The target is a LytTr DNA-binding domain-containing protein from Sphingobacteriaceae, possibly just one domain of it. The site is a group of strands and their connecting loops, and the binder is a nanobody.

Target sequence: MKIRKDMNALIIAQEISESRNQETMRGTENHIFIRDTNVIRRLKLDDILFAEAMGDYVKLHTQEKLYAIHTKLKTVEERLPSCSFLRIHRSYIVALNKIDTFQGGSLQIGSRFLPVSDTYKKILNVRMNIL

Starting nanobody: DVQLVESGGGLVQPGGSLRLSCAYSGSIYSIDRMDWYRQAPGKERELVAGIPRKGSPYADSTNYADSVKGRFTISRDSAKNTVYLQMNSLKPEDTAVYYCNAVIEWYRGDINYWGQGTQVTVSS

Here is the predicted structure of the unmutated complex.
Amino acid sequence: MKIRKDMNALIIAQEISESRNQETMRGTENHIFIRDTNVIRRLKLDDILFAEAMGDYVKLHTQEKLYAIHTKLKTVEERLPSCSFLRIHRSYIVALNKIDTFQGGSLQIGSRFLPVSDTYKKILNVRMNIL
Amino acid sequence: DVQLVESGGGLVQPGGSLRLSCAYSGSIYSIDRMDWYRQAPGKERELVAGIPRKGSPYADSTNYADSVKGRFTISRDSAKNTVYLQMNSLKPEDTAVYYCNAVIEWYRGDINYWGQGTQVTVSS
């Protein structure tokens, strides 16, 4: 049976759908699609470094190109796998394996220094696997 | 790519006023900051005023060179995709070519776009 919901969902433990054996494959894929102007473009998740809120747009920093996509940062947070990406600020989501340094409440990715809100500092320290 | 077109330059007497405009177009939604620079004959190009995008996470306000503070005002009309430089109490030393600059902050460093400039001459 898939994710437990509530006590009523326990009786649905009789597997109403035969998809409980595996999680949805969408969340485990290595890519995402974005609307880049009037083109739908595939991006490899490994190429994404961080997302930055820009009003009605999100600036998506990738290894080879910078994209401005018409969406909210919350939507980007929901679509990116939480095992690899973490929101660190009201304006930033980062790929954990792309962080270069972290000091004094600021993290560095390339030439960018991004603020980490106090709310996110504890979870970031846990997720960074610091020796 | 971002295109920038300046306008509003001209000849003005000392103590006079001008308003420069910079219309921006193209890939504008990634722009982090708009700046005005100027270059007088024989001098280095220098920052005059800058305005960050609305909602910048660093919450930086407009900034001004000391030589123009209190006399010049930078502003933006996002509906018209235009940045303005209101120049009051103009002095002969303000004579220069004024350039609009758009900055896109990328993880590999800043990307800068420049207009062709507009001449401002303050002379009696």

Residues are numbered sequentially along each chain, without an antibody numbering scheme. Every structure and outcome here is computed, and no binding was measured. Each candidate mutates the working design, the best nanobody so far, and is ranked against it.

## Y29W and S30D

Problem: In CDR1, Y29 rests against target Y57, and the S30 backbone hydrogen-bonds to target K59. What do Y29W and S30D do?

Solution: The candidate ranks far worse. It cannot be placed reliably on the target, so contacts offer no explanation.

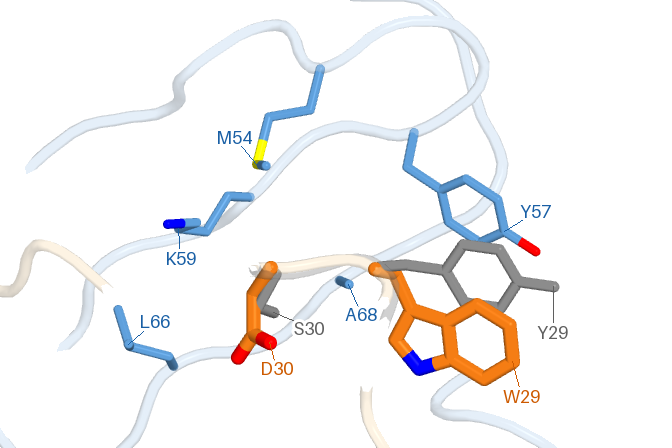
Y29W and S30D near target Y57 and K59, with old side chains gray, new ones orange and target residues blue. In every panel, a dashed line is a polar contact in that particular model; the discussion ignores those that don't recur across predictions.

## Y29G and Y58F

Problem: Y29G removes the ring beside target Y57. Y58F removes the hydroxyl of a CDR2 tyrosine that touches target P115 and bonds to the target's F113 backbone. How does the pair fare?

Solution: Far worse is the ranking, again with an uncertain placement. Either loss could be responsible.

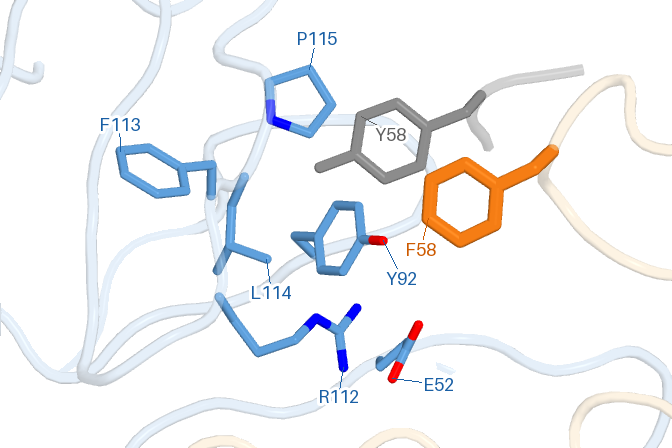
Y58F with target F113, L114 and P115.

## S30L and R108K

Problem: S30 holds target K59 through its backbone, while R108 in CDR3 bonds to the backbone of target Q63. What follows from S30L and R108K?

Solution: This candidate ranks better and becomes the working design. Both bonds survive, and L30 nestles against target K59, L66 and A68. Binder E105 gains a salt bridge to target R112, and binder W106 a bond to the target's T62 backbone. Covering a greasy patch with leucine plausibly helps, though the mutations are not tested separately.

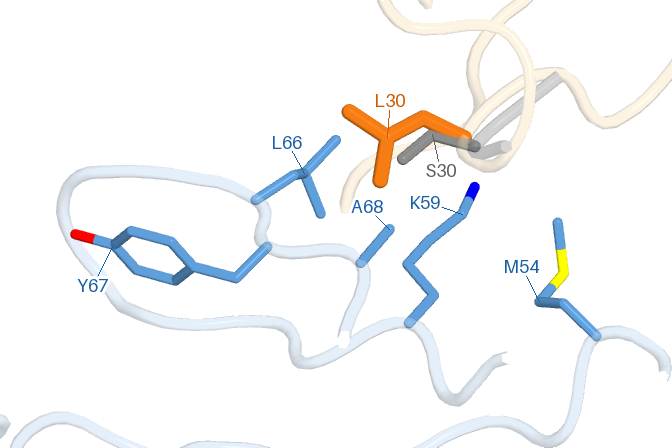
S30L with target K59, L66 and A68.

## Y29S and L30G

Problem: Y29 meets target Y57, and L30 covers the neighboring patch. What if Y29S and L30G shrink both?

Solution: The pair ranks far worse, with no dependable placement. CDR1 has probably lost too much contact surface.

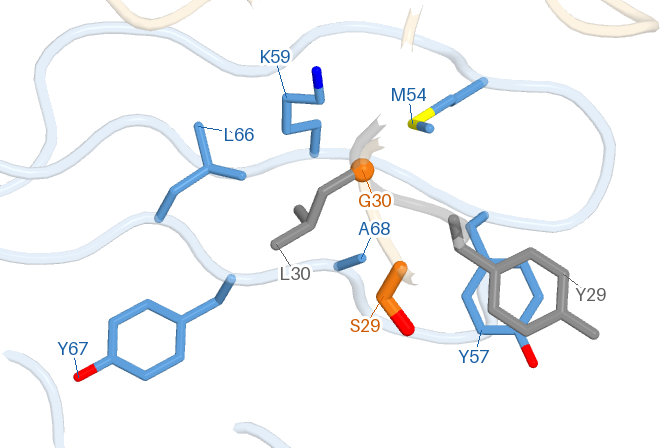
L30G and Y29S near target Y57, K59, L66 and A68.

## Y29W and L30A

Problem: Y29W enlarges the ring facing target Y57, while L30A shortens the side chain over target L66 and A68. Where does this trade lead?

Solution: It ranks far worse. W29 touches and hydrogen-bonds to target Y57, but A30 keeps only the backbone bond to target K59. The new bond apparently cannot replace leucine's packing.

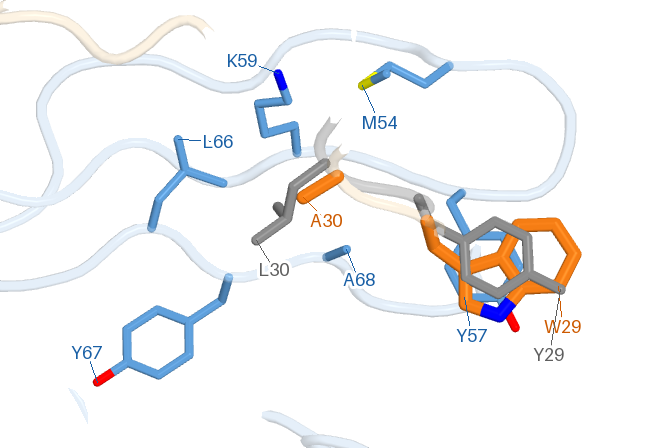
L30A and Y29W with target Y57, K59, L66 and A68.

## R53S and Y58N

Problem: In CDR2, R53 pairs with target E52, bonds to the target's A53 backbone and touches its M54. Y58 reaches target F113, L114 and P115. What happens with R53S and Y58N?

Solution: The candidate ranks better, and both mutations carry forward. The new residues only graze the target, and binder E105 loses its salt bridge. Meanwhile, binder P57 settles against target E52, and the binder's Y107 backbone bonds to target H61. Smaller side chains may let the loops seat differently, but the contacts do not clearly explain the gain.

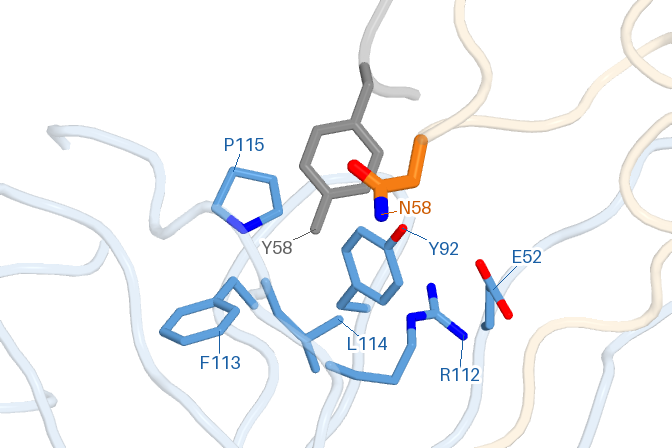
Y58N with target E52, Y92, R112 and P115.

## G55R, E105Y and W106Y

Problem: Binder G55 skims target A53 to G55. In CDR3, E105 meets target K59 and R112, and W106 lies along the target's H61 to L66 turn. How do G55R, E105Y and W106Y rank?

Solution: They rank better, and all three join the working design. R55 lies against target M54 and bonds backbone to backbone with target G55. Y105 still touches target R112, while Y106 bonds to the target backbone from T62 through K65. Binder S56 also gains target M54, and binder N58 bonds to target R112. Tyrosine's hydroxyl probably suits the turn, although no mutation can be credited alone.

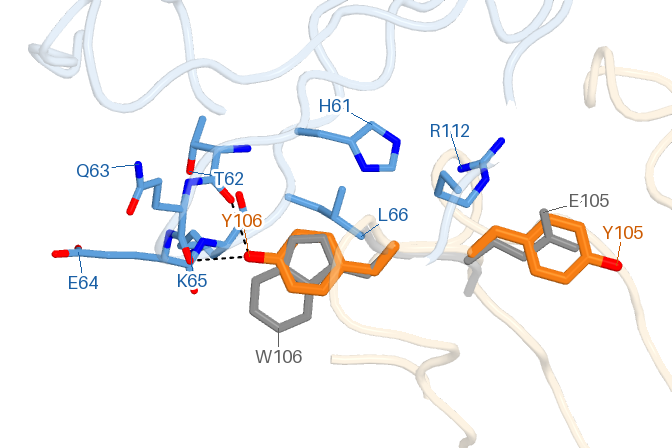
W106Y and E105Y with the target's H61 to L66 turn and R112.

## L30F and Y105W

Problem: L30 covers target K59, L66 and A68, and Y105 leans on target R112. What does the extra bulk of L30F and Y105W bring?

Solution: It brings a far worse ranking. F30 adds target Y67, W105 keeps its predecessor's contacts, and binder D110 pairs with target R112. However, binder N58 loses target R112, and binder Y106 loses target S111. The larger rings may displace their neighbors.

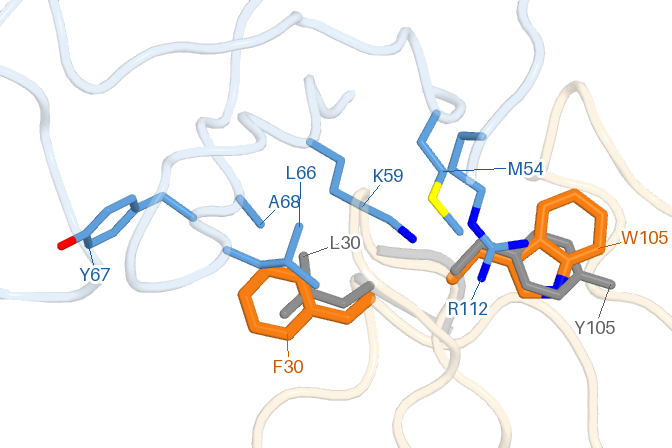
L30F and Y105W with target L66, Y67, A68 and R112.

## Y29Q and I104L

Problem: Y29 touches target Y57, while I104 in CDR3 only brushes target K59 and L66. What changes with Y29Q and I104L?

Solution: The candidate ranks about the same, so the working design stays. Q29 still meets target Y57 and L104 contacts target L66, but binder Y107 loses its bond to target Q63. Position 29 does not seem to require a ring.

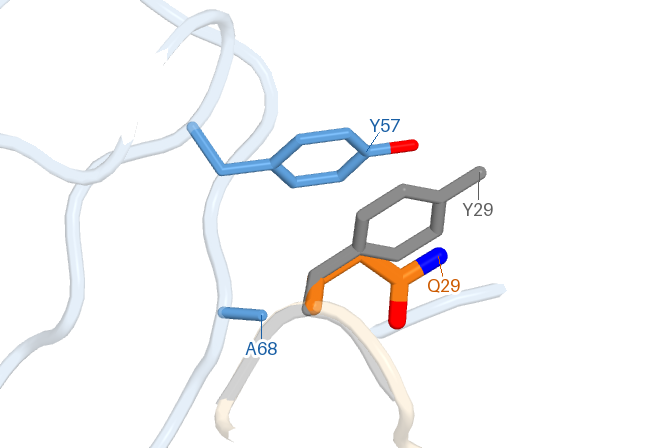
Y29Q with target Y57 and A68.

## L30Y and I111A

Problem: L30Y puts a ring over target K59, L66 and A68. I111A trims a CDR3 residue that grazes target L66. What is the effect?

Solution: These mutations rank far worse. Y30 reaches target Y67 and bonds to the target's A68 backbone, while A111 has no lasting contact. Binder N58, Y106 and Y107 each lose a bond. As with phenylalanine, a ring at 30 may disturb the wider fit.

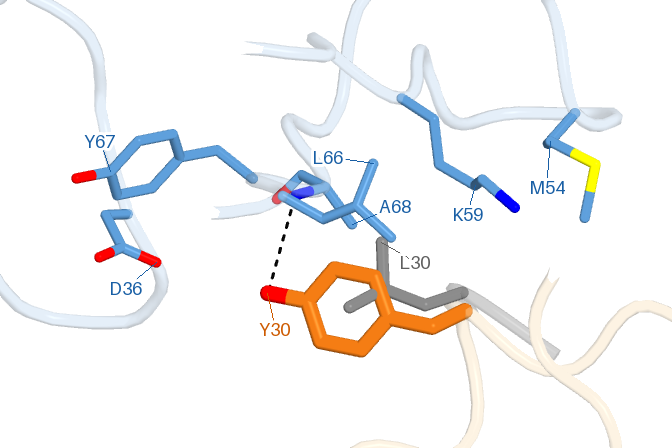
L30Y with target K59, L66, Y67 and A68.

## P57S and Y106V

Problem: Binder P57 sits against target E52 and S91, and Y106 bonds along the target's turn. How do P57S and Y106V compare?

Solution: They rank far worse. S57 bonds to target E52 and Y92, but V106 hardly reaches the target, and other CDR2 contacts disappear. Valine's short, nonpolar side chain is a likely cause, and losing proline's rigidity may contribute.

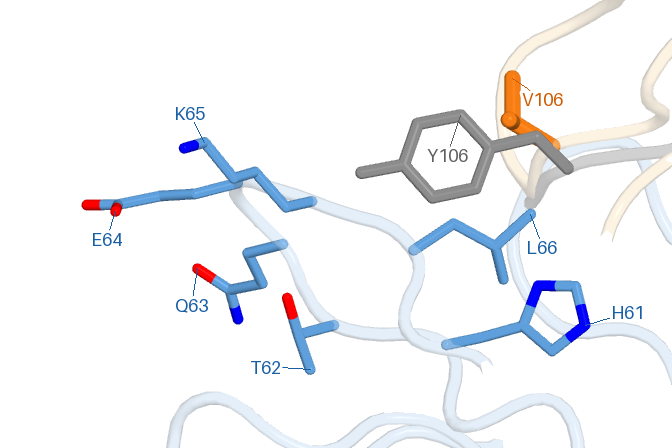
Y106V with target H61 through L66.

## S56D and Y105R

Problem: S56 touches target M54, and Y105 touches target R112. What happens when S56D and Y105R introduce charges?

Solution: The result ranks worse. D56 loses steady contact, and binder N58 loses its bonds to target E52 and R112, although R105 keeps tyrosine's contacts. Aspartate may be unwelcome beside methionine, as may arginine beside another positive charge.

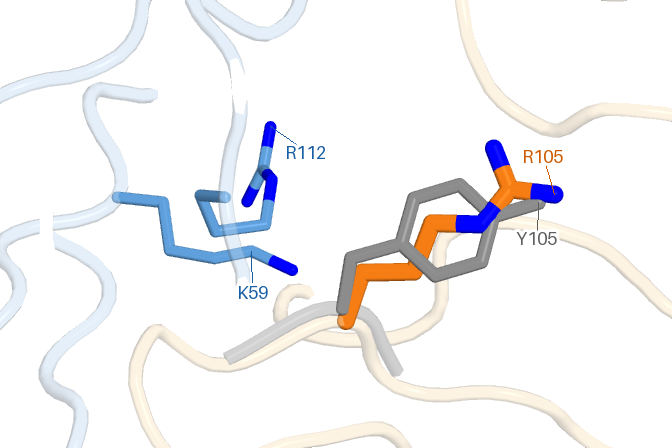
Y105R with target K59 and R112.

## I31D and D32K

Problem: In CDR1, I31 brushes target M54, and D32 forms a salt bridge with target K59 while lying near acidic target E52. What comes of I31D and D32K?

Solution: The candidate ranks far worse and has no reliable placement. Lysine at 32 would plausibly repel target K59, though I31D could also matter.

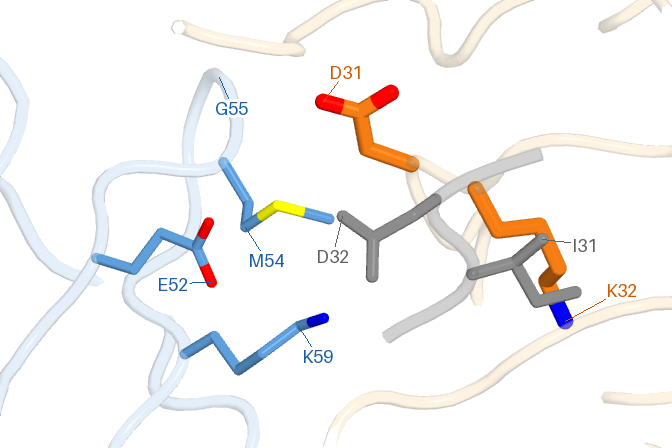
D32K and I31D, overlaid on the working design's pose, with target E52, M54 and K59.

## L30G and N58L

Problem: L30 covers target K59, L66 and A68, while N58 now bonds to target E52 and R112. How do L30G and N58L fare?

Solution: Together they rank worse. G30 retains only its backbone bond, and L58 just skims target Y92 and R112. Lost packing and lost polar contacts probably both count.

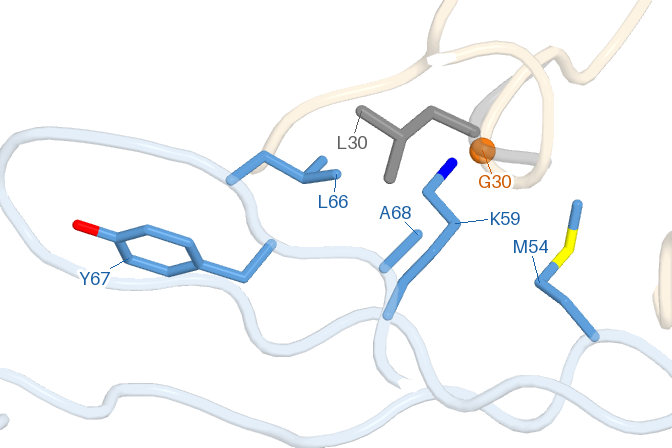
L30G with target K59, L66 and A68.

## Y29S and Y107M

Problem: Y29 meets target Y57. In CDR3, Y107 touches target L49 and bonds to target H61, Q63 and S111. What do Y29S and Y107M do?

Solution: This pair ranks far worse. S29 still touches target Y57, and M107 contacts target L49, F50, H61, I109 and R112, but the bonds to target Q63 and S111 vanish. Broader greasy contact seems a poor substitute, although Y29S may share the blame.

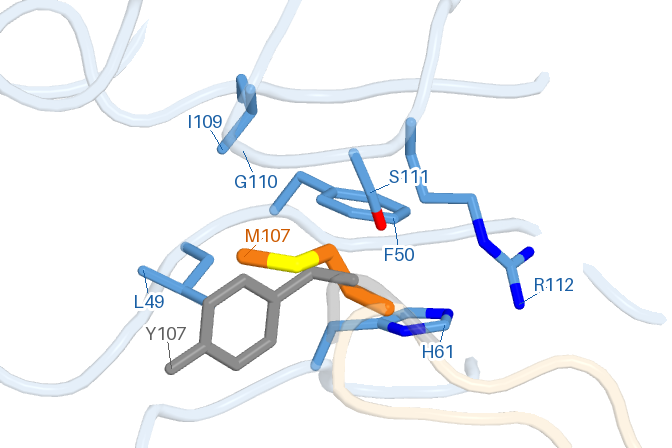
Y107M with target L49, F50, H61 and S111.

## Y106E and Y107N

Problem: Y106 and Y107 grip the target's turn and its S111. What if Y106E and Y107N replace both rings with smaller polar groups?

Solution: The ranking is far worse, and the placement uncertain. Hydrogen-bonding ability alone is probably insufficient without the rings' reach and surface.

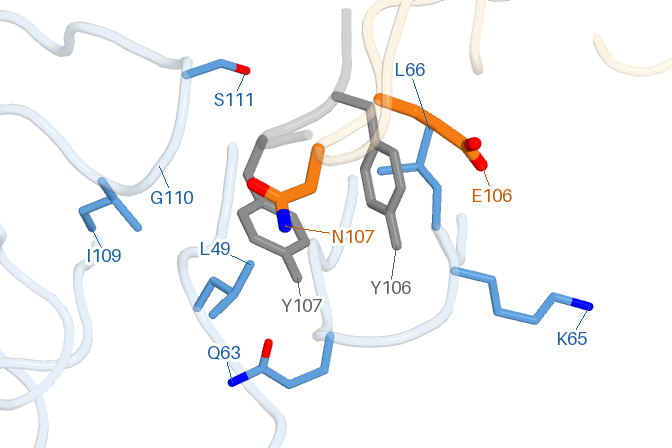
Y107N and Y106E near target L49, Q63, L66 and S111.

## D32Y and Y105E

Problem: D32 pairs with target K59, and Y105 rests against target R112. Where do D32Y and Y105E lead?

Solution: They rank far worse. E105 forms a salt bridge with target R112 but sits near target E52. Y32 only grazes target M54, and binder L30 loses its bond to target K59. Earlier working designs tolerated E105, so losing D32 is the likelier cause.

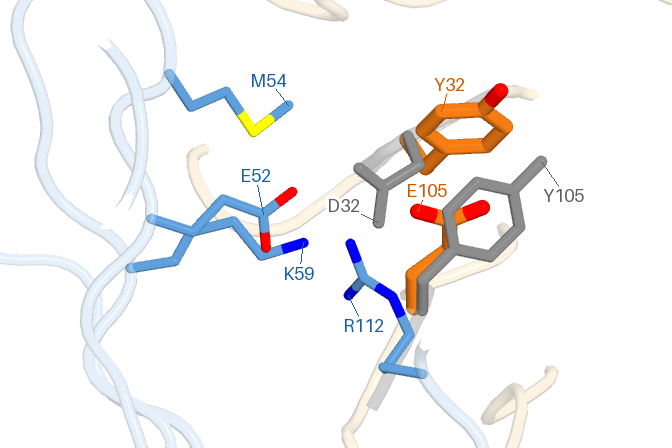
Y105E and D32Y with target E52, K59 and R112.

## What the target wants

The best design carries S30L, R53S, G55R, Y58N, E105Y, W106Y and R108K. It ranks far better than the start and has a confidently predicted interface.

Final nanobody: DVQLVESGGGLVQPGGSLRLSCAYSGSIYLIDRMDWYRQAPGKERELVAGIPSKRSPNADSTNYADSVKGRFTISRDSAKNTVYLQMNSLKPEDTAVYYCNAVIYYYKGDINYWGQGTQVTVSS

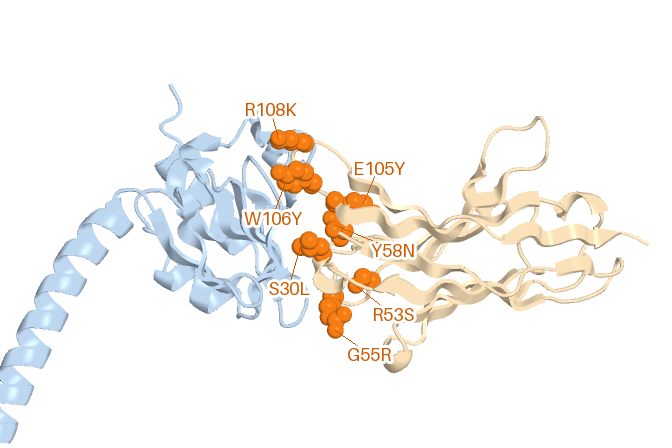
The final complex, with the target pale blue, the binder pale orange and mutated side chains as orange spheres.

Because mutations come in groups, preferences at single positions are inferences. In CDR3, the predictions favor tyrosines at 106 and 107, combining ring packing with bonds to the target's H61 to L66 turn and S111. They also favor Y105 against target R112.

In CDR1, they favor a medium-sized hydrophobic side chain, leucine, at 30 over target L66 and A68, and an acidic residue at 32 facing target K59. Position 29 appears to accept tyrosine or glutamine. In CDR2, the favored arrangement puts R55 and S56 against target M54, keeps P57, and uses a compact polar N58 between target E52 and R112.

The predictions disfavor tiny or aromatic residues at binder position 30, removing the charge partner of target K59, and giving up either tyrosine at 106 or 107.